The target was the L-rhamnose operon regulatory protein RhaS from Bacteroidia, possibly a single domain of it.

Target sequence: MFFKKMVEVVKENINNSSFSKDDFAAAMNVSSSLLYKKVKSLTNLSPSEFIKSIRLDFSLELIQMQKYSVTEVSELSGFSSVAYFSTVFRKHYGKSPTQIF

Starting nanobody, numbered sequentially along the chain: EVQLVESGGGLVRAGGSLRLSCAASLRGFSLNHFTMGWFRQDPGKEREFVAAINWAVSTTSYPDSVKGRFTISKDNARNAVYLQMNNLKPEDTAVYYCAVGFGFSSDPSEYDYWGQGTQVTVSS

Modelled complex:
């Protein structure tokens, strides 16, 4: 129940590059401290890592559809720039987005 | 919480092979958001990167000292990674640690969860 709401809240805000861990806590109606404890317990990730993981998962799904440019994937996934998206993606997966296209 | 259990260490002659295993026990989110790595350490020295694999896209990395001799692989069904070590040399003698971290890295400080280690000894 709480886990499903965590995923829903982040997905509803996925294209909002300004959506922070504090916005996440507010949307979940809990303190930032309680959010950290619950997210860490349920996922082994911090709230910031959880948000990033949902965005990266979504970007990988979009890439696999073979319908979008790297720029479109970046924007739809809530990254502030293509350069930043490519850096975060490569740091996370060990490959750039274009290496998976 | 992530718990890691290594196995497969032991004593082997130079030129021989060993296969290390690391089983991950997870509560919550899956390994898809993590990288699993192998590190090794001699007493009194810093941990040395040996191999890493990103779970979601299977990106691998090795330092030159083991490239071509060691192979990291994964088993999705068992939440496990393996390190196949071939053509072992005395300088490969160390305690080998399995580790898990967010993202892809060769830096041990980027890994949050560590096993207890398994001893590998390569005799001349």
């Amino acid at each position: 129940m709480f886990f499903k709401k965590m995923v829903e809240v982040v997905k509803e805000n996925i294209n909002n590059s300004s959506f922070s861990k504090d916005d996440f806590a507010a949307a979940m109606n809990v303190s930032s401290s309680l959010l950290y404890k619950k997210v860490k317990s349920l996922t082994n990730l911090s709230p910031s890592e959880f948000i990033k993981s949902i965005r990266l998962d979504f970007s990988l799904e979009l890439i696999q559809m073979q319908k979008y440019s790297v720029t479109e994937v970046s924007e739809l996934s809530g990254f502030s720039s293509v350069a930043y998206f490519s850096t975060v993606f490569r740091k996370h997966y060990g490959k750039s987005p274009t290496q998976i296209f | 919480e992530v718990q890691l259990v290594e196995s497969g260490g032991g004593l082997v002659r130079a030129g021989g092979s060993l296969r290390l295993s690391c089983a991950a026990s997870l509560r919550g989110f899956s390994l898809n958001h993590f990288t699993m790595g192998w590190f090794r350490q001699d007493p009194g020295k810093e941990r040395e990167f040996v191999a890493a694999i990103n779970w979601a896209v299977s990106t691998t990395s090795y330092p030159d000292s083991v490239k071509g001799r060691f192979t990291i692989s994964k088993d999705n069904a068992r939440n496990a990674v393996y390190l196949q070590m071939n053509n072992l040399k005395p300088e490969d003698t160390a305690v080998y640690y399995c580790a898990v971290g967010f993202g892809f890295s060769s830096d041990p400080s980027e890994y949050d969860y560590w096993g207890q280690g398994t001893q590998v000894t390569v005799s001349s």

All structures and changes in binding described here were computed predictions, and none was measured.

The first mutant carried T59V in CDR2, where the threonine hydrogen-bonded to the backbone of target Y93 and lay against G94 and K95. Edited in this way, the binder was predicted to bind less strongly than the starting design, which remained the incumbent. No reliable binding geometry emerged. Valine is about the size of threonine but has no hydroxyl, so the lost hydrogen bond was the likely cause.

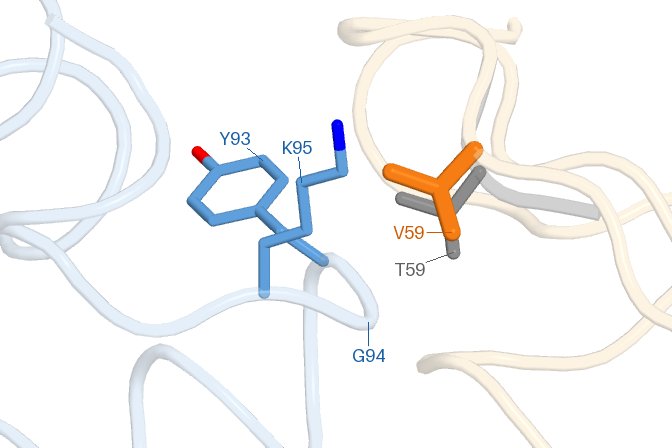
T59V is shown beside target Y93, G94 and K95, with the old side chain in gray, the new one in orange and target residues in blue. In every panel, a dashed line is a polar contact in that particular model; a bond that most other predictions lack is treated as absent in the text.

T35I altered a CDR1 residue that only grazed target H92. In the predictions, this mutant looked like a step backward and was discarded. It could not be placed on the target with confidence. So faint a contact explained little, although the larger isoleucine may have disturbed the neighboring loops.

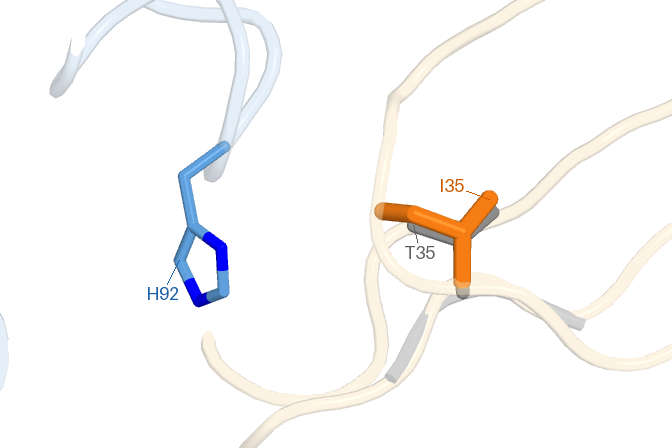
T35I, overlaid on the incumbent's pose, is shown near target H92.

N54Y and F102P were introduced together. In CDR2, N54 hydrogen-bonded to the backbone of target H92 and touched Y93, while F102 in CDR3 rested on target L45, E49, K52 and H92. Compared with the incumbent, the variant's predicted binding was judged worse, and neither mutation was kept. Its position on the target was uncertain. Tyrosine may have crowded a small polar site, or proline may have cost aromatic packing and distorted CDR3.

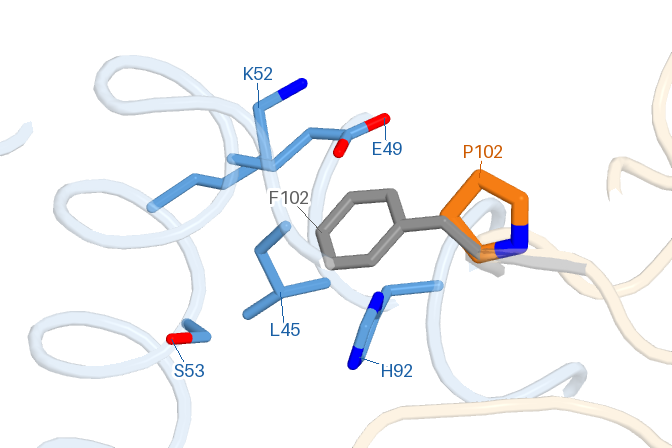
F102P, overlaid on the incumbent's pose, is shown with target L45, E49, K52, S53 and H92.

G103S added a side chain to a CDR3 position that had only marginal contact with target K91 and H92. The mutation rendered the binder far more potent in predicted binding, and this mutant became the incumbent. The serine packed against K91, and binder F102 gained a backbone hydrogen bond to H92. Binder F104 lost its own backbone bond to H92, and binder H33 drew away from target S53. Serine is less flexible than glycine and may have settled the loop into a better fit.

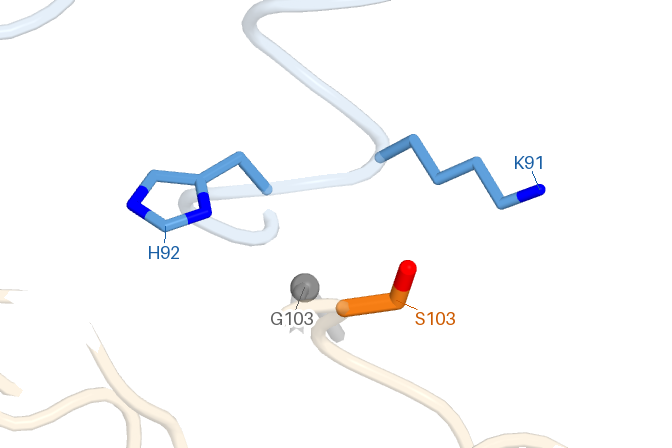
G103S is shown with target K91 and H92.

N54R, made on this new background, replaced the asparagine that bonded to the backbone of target H92 and lay against Y93. With this mutation, the binder was expected to bind much less strongly, so asparagine stayed. The modelled complex was unreliable. A long, charged arginine probably could not reproduce the close approach of a short amide to the target backbone.

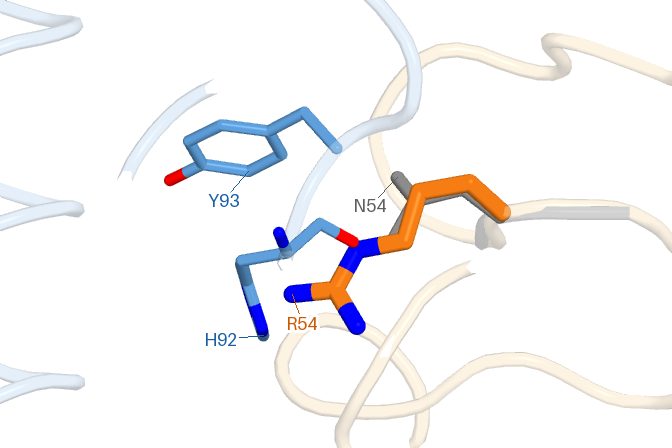
N54R, overlaid on the incumbent's pose, is shown with target H92 and Y93.

V57R changed the CDR2 valine that nestled against target L60, Y93 and I100. Computationally, the mutant looked like a large step backward and was set aside. It yielded no trustworthy arrangement of the two proteins. These target residues form a hydrophobic patch, where a compact valine would fit well and a bulky, charged group would be costly to bury.

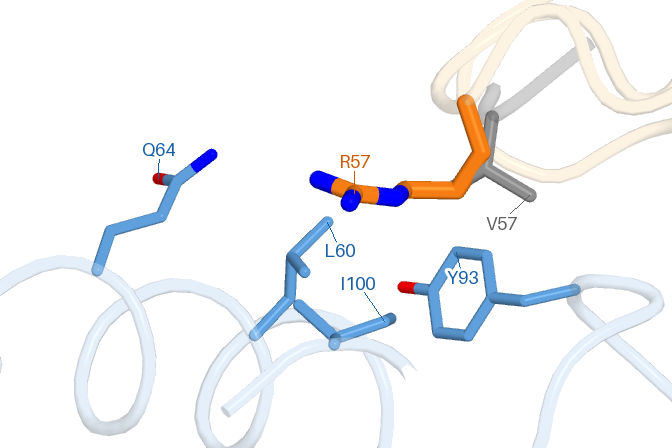
V57R is shown with target L60, Q64, Y93 and I100.

E110Q removed the charge from a CDR3 glutamate at the fringe of target K91. When the variant was compared with the incumbent, its computed binding was judged about equivalent, and the mutation was not adopted. Glutamine brushed K91 just as lightly. Any attraction between the glutamate and this lysine therefore seemed to contribute little.

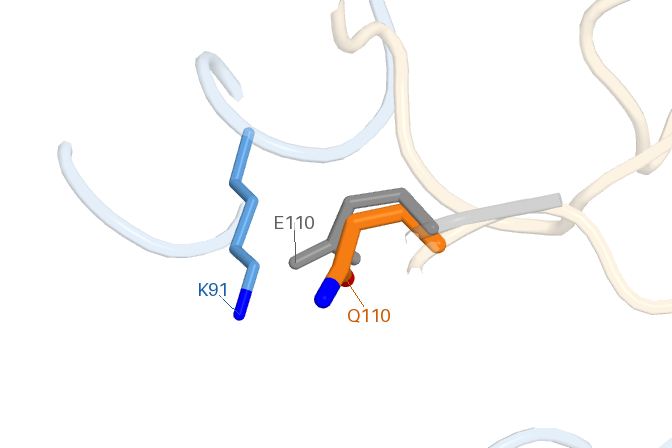
E110Q is shown near target K91.

The next mutant combined F29Q and V57K. The CDR1 phenylalanine sat among target F3, T43, L45 and F50, and the CDR2 valine covered target L60, Y93 and I100. The pair rendered the binder far less potent in predicted binding and was rejected. No dependable pose was obtained. Both mutations put polar groups against largely hydrophobic surfaces. The lysine echoed the earlier arginine at position 57, but its effect could not be separated from that of the glutamine.

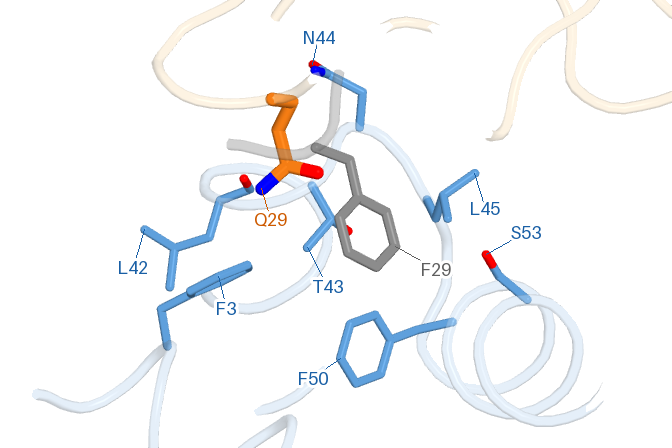
F29Q, overlaid on the incumbent's pose, is shown with target F3, L42, T43, N44, L45, F50 and S53.

H33E affected a CDR1 histidine that, in the incumbent, made only glancing contact with target S53, D57 and H92. The edited binder was predicted to bind much less strongly, and histidine was retained. The mutant had no well-defined position on the target. Glutamate would have brought a negative charge close to target D57, and repulsion could explain why so lightly engaged a position mattered.

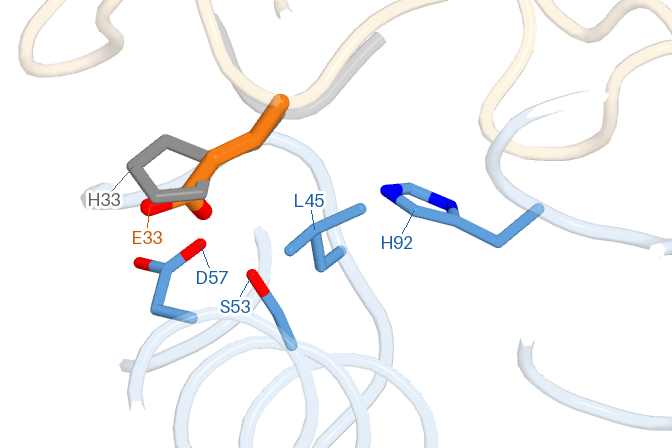
H33E, overlaid on the incumbent's pose, is shown with target L45, S53, D57 and H92.

F34N and F102R replaced two aromatic residues at once. F34 in CDR1 leaned on target N44 and L45. F102 in CDR3 spanned target L45, E49, K52, S53 and H92, and also made its backbone bond to H92. As modelled, the double mutant looked like a major setback and was dropped. How it would sit on the target was unresolved. Arginine might have paired with E49, but the two mutations together removed both rings from L45, plausibly sacrificing hydrophobic burial.

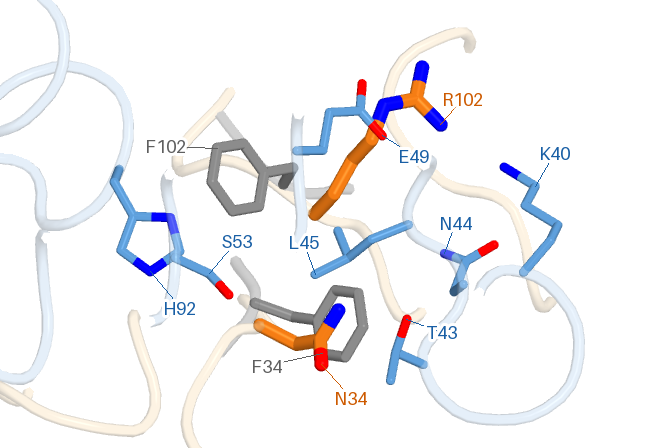
F102R and F34N are shown with target K40, T43, N44, L45, E49, S53 and H92.

L26E placed an acid in CDR1, where the leucine had scarcely reached target N44. Set against the incumbent, the variant's predicted binding was judged much the same, and it was not carried forward. The glutamate skimmed target S41 and N44. Binder F29 shifted toward N44 and away from F3, L45 and F50, while binder H33 regained contact with S53. Position 26 appeared peripheral enough to accept a charge, and the rearrangement had little net effect.

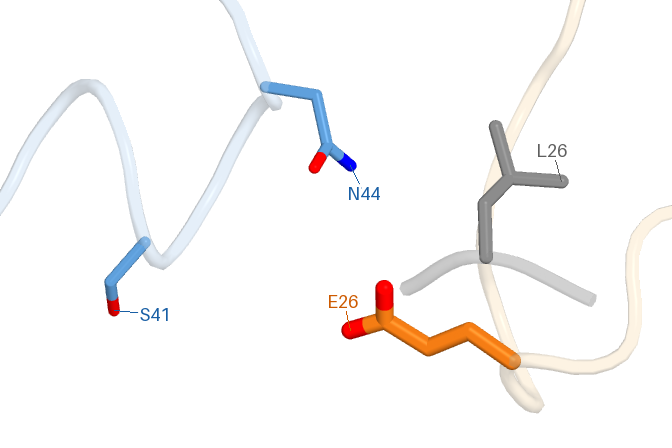
L26E is shown near target S41 and N44.

N54H and S58G both lay in CDR2. The asparagine was bonded to the backbone of target H92 and touched Y93, whereas the serine had no persistent contact with the target. With both mutations, the binder was expected to bind less strongly, so the incumbent stood. Histidine hydrogen-bonded to H92 and packed against H92 and Y93, and the glycine remained unengaged. However, binder A56 lost contact with Y93, and binder V57 with I100. Either the larger ring or the more flexible glycine may have eased the loop off the hydrophobic patch.

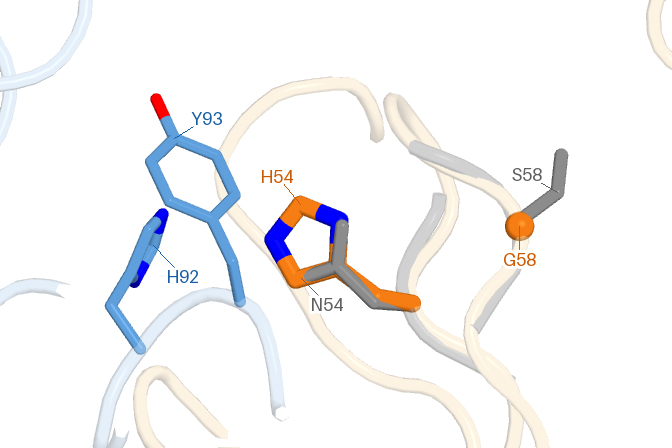
N54H and S58G are shown with target H92 and Y93.

N54W was paired with F104Y. Alongside the contacts of binder N54 with target H92 and Y93, F104 in CDR3 formed a main-chain hydrogen bond with target K91 and lay over Y93 and G94. This mutant looked like a steep decline in predicted binding and was not retained. It gave no credible docking arrangement. Tryptophan was consistent with the poor showing of every larger residue tried at position 54, so the effect of the tyrosine's added hydroxyl remained unknown.

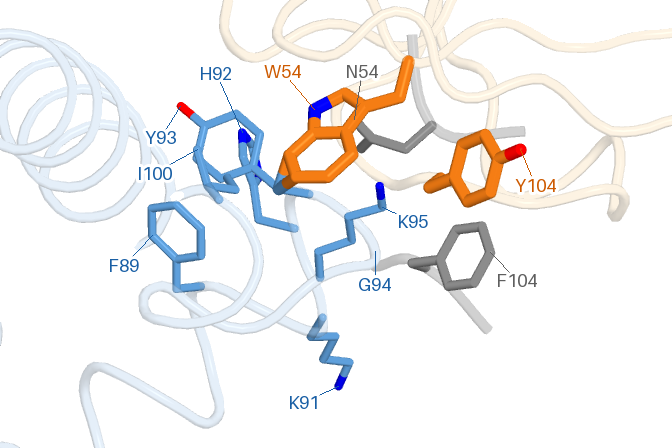
F104Y and N54W are shown with target F89, K91, H92, Y93, G94, K95 and I100.

R27S shortened a CDR1 residue whose backbone hydrogen-bonded to target N44. The variant's computed binding was judged on a par with that of the incumbent, which kept its arginine. Serine preserved the same bond, presumably because a main-chain interaction depends little on the side chain attached.

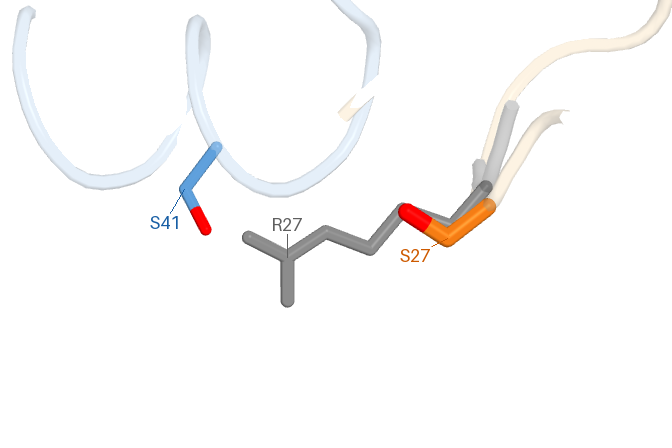
R27S is shown near target S41.

G28M and F29L changed adjacent CDR1 residues. The glycine had hardly met target L42, while the phenylalanine packed against target F3, T43, L45 and F50. Together they rendered the binder more potent in predicted binding, and the mutant became the incumbent. Methionine reached F3 and L42 and formed a backbone-to-backbone hydrogen bond with L42. Leucine kept all the phenylalanine's partners, and binder R27 gained a hydrogen bond to the backbone of target S41. The pair probably covered this hydrophobic surface more fully, although neither mutation was tested alone.

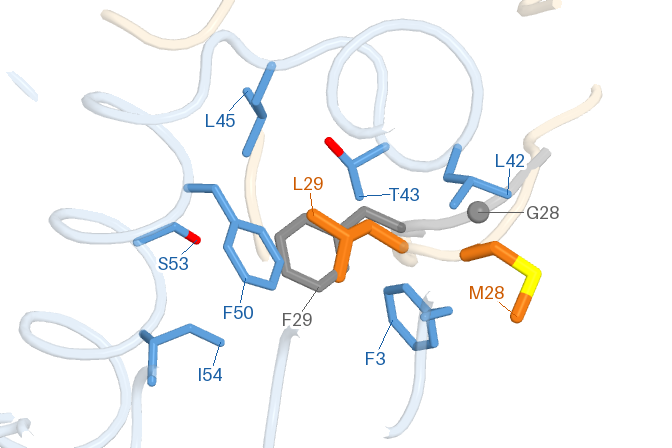
F29L and G28M are shown with target F3, L42, T43, L45, F50, S53 and I54.

R27Q and T59Y were then applied to that design. Binder R27 now hydrogen-bonded to target S41, including its backbone, and touched L42. Binder T59 still bonded to the backbone of target Y93 beside G94 and K95. So edited, the binder was predicted to bind far less strongly, and both mutations were rejected. The complex could not be modelled convincingly. Like valine, tyrosine would lack a hydroxyl in the threonine's position, but losing the arginine's newer contacts may also have contributed.

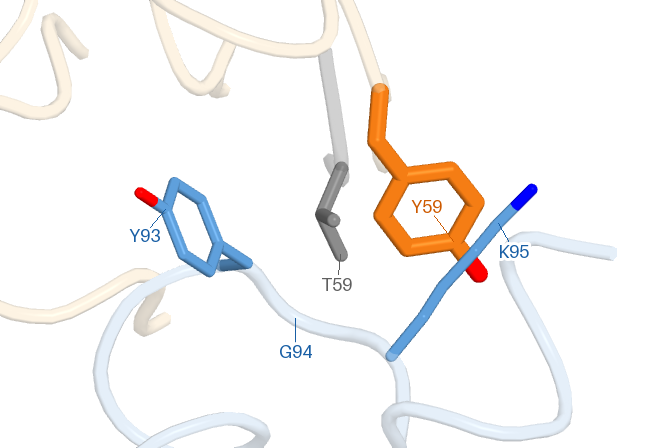
T59Y is shown with target Y93, G94 and K95.

The best design overall carried G28M, F29L and G103S. It had a confidently modelled interface and was predicted to bind far better than the starting nanobody.

Final sequence: EVQLVESGGGLVRAGGSLRLSCAASLRMLSLNHFTMGWFRQDPGKEREFVAAINWAVSTTSYPDSVKGRFTISKDNARNAVYLQMNNLKPEDTAVYYCAVGFSFSSDPSEYDYWGQGTQVTVSS

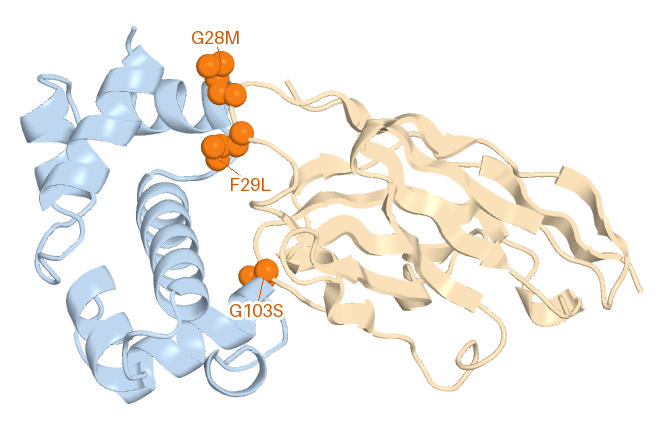
The whole final complex is shown with the target in pale blue, the binder in pale orange and the side chains that differ from the start as orange spheres.

The predictions favored a binder that covered the target's hydrophobic patches while hydrogen-bonding to its exposed backbone. Along target K91 to K95, they favored short polar side chains: asparagine at binder position 54, threonine at 59 and serine at 103, the last giving the largest gain. The binder's F102 and F104 added aromatic packing and backbone bonds along the same stretch. Target L60, Y93 and I100 suited a compact nonpolar residue such as valine at binder position 57. The surface around target F3, L42, L45 and F50 suited methionine and leucine at binder positions 28 and 29, with the rings of binder F34 and F102 also covering L45. Histidine at binder position 33 bonded to target S53 and D57 in the final model.

The predictions argued against larger residues at binder position 54, positive charge at 57, an acid at 33, loss of the threonine hydroxyl at 59 and isoleucine at 35. Polar replacements at binder positions 29, 34 and 102 were also disfavored, though only in double mutants. Binder positions 26 and 110 tolerated the changes tried, as did position 27 before its neighbors were mutated and it engaged target S41.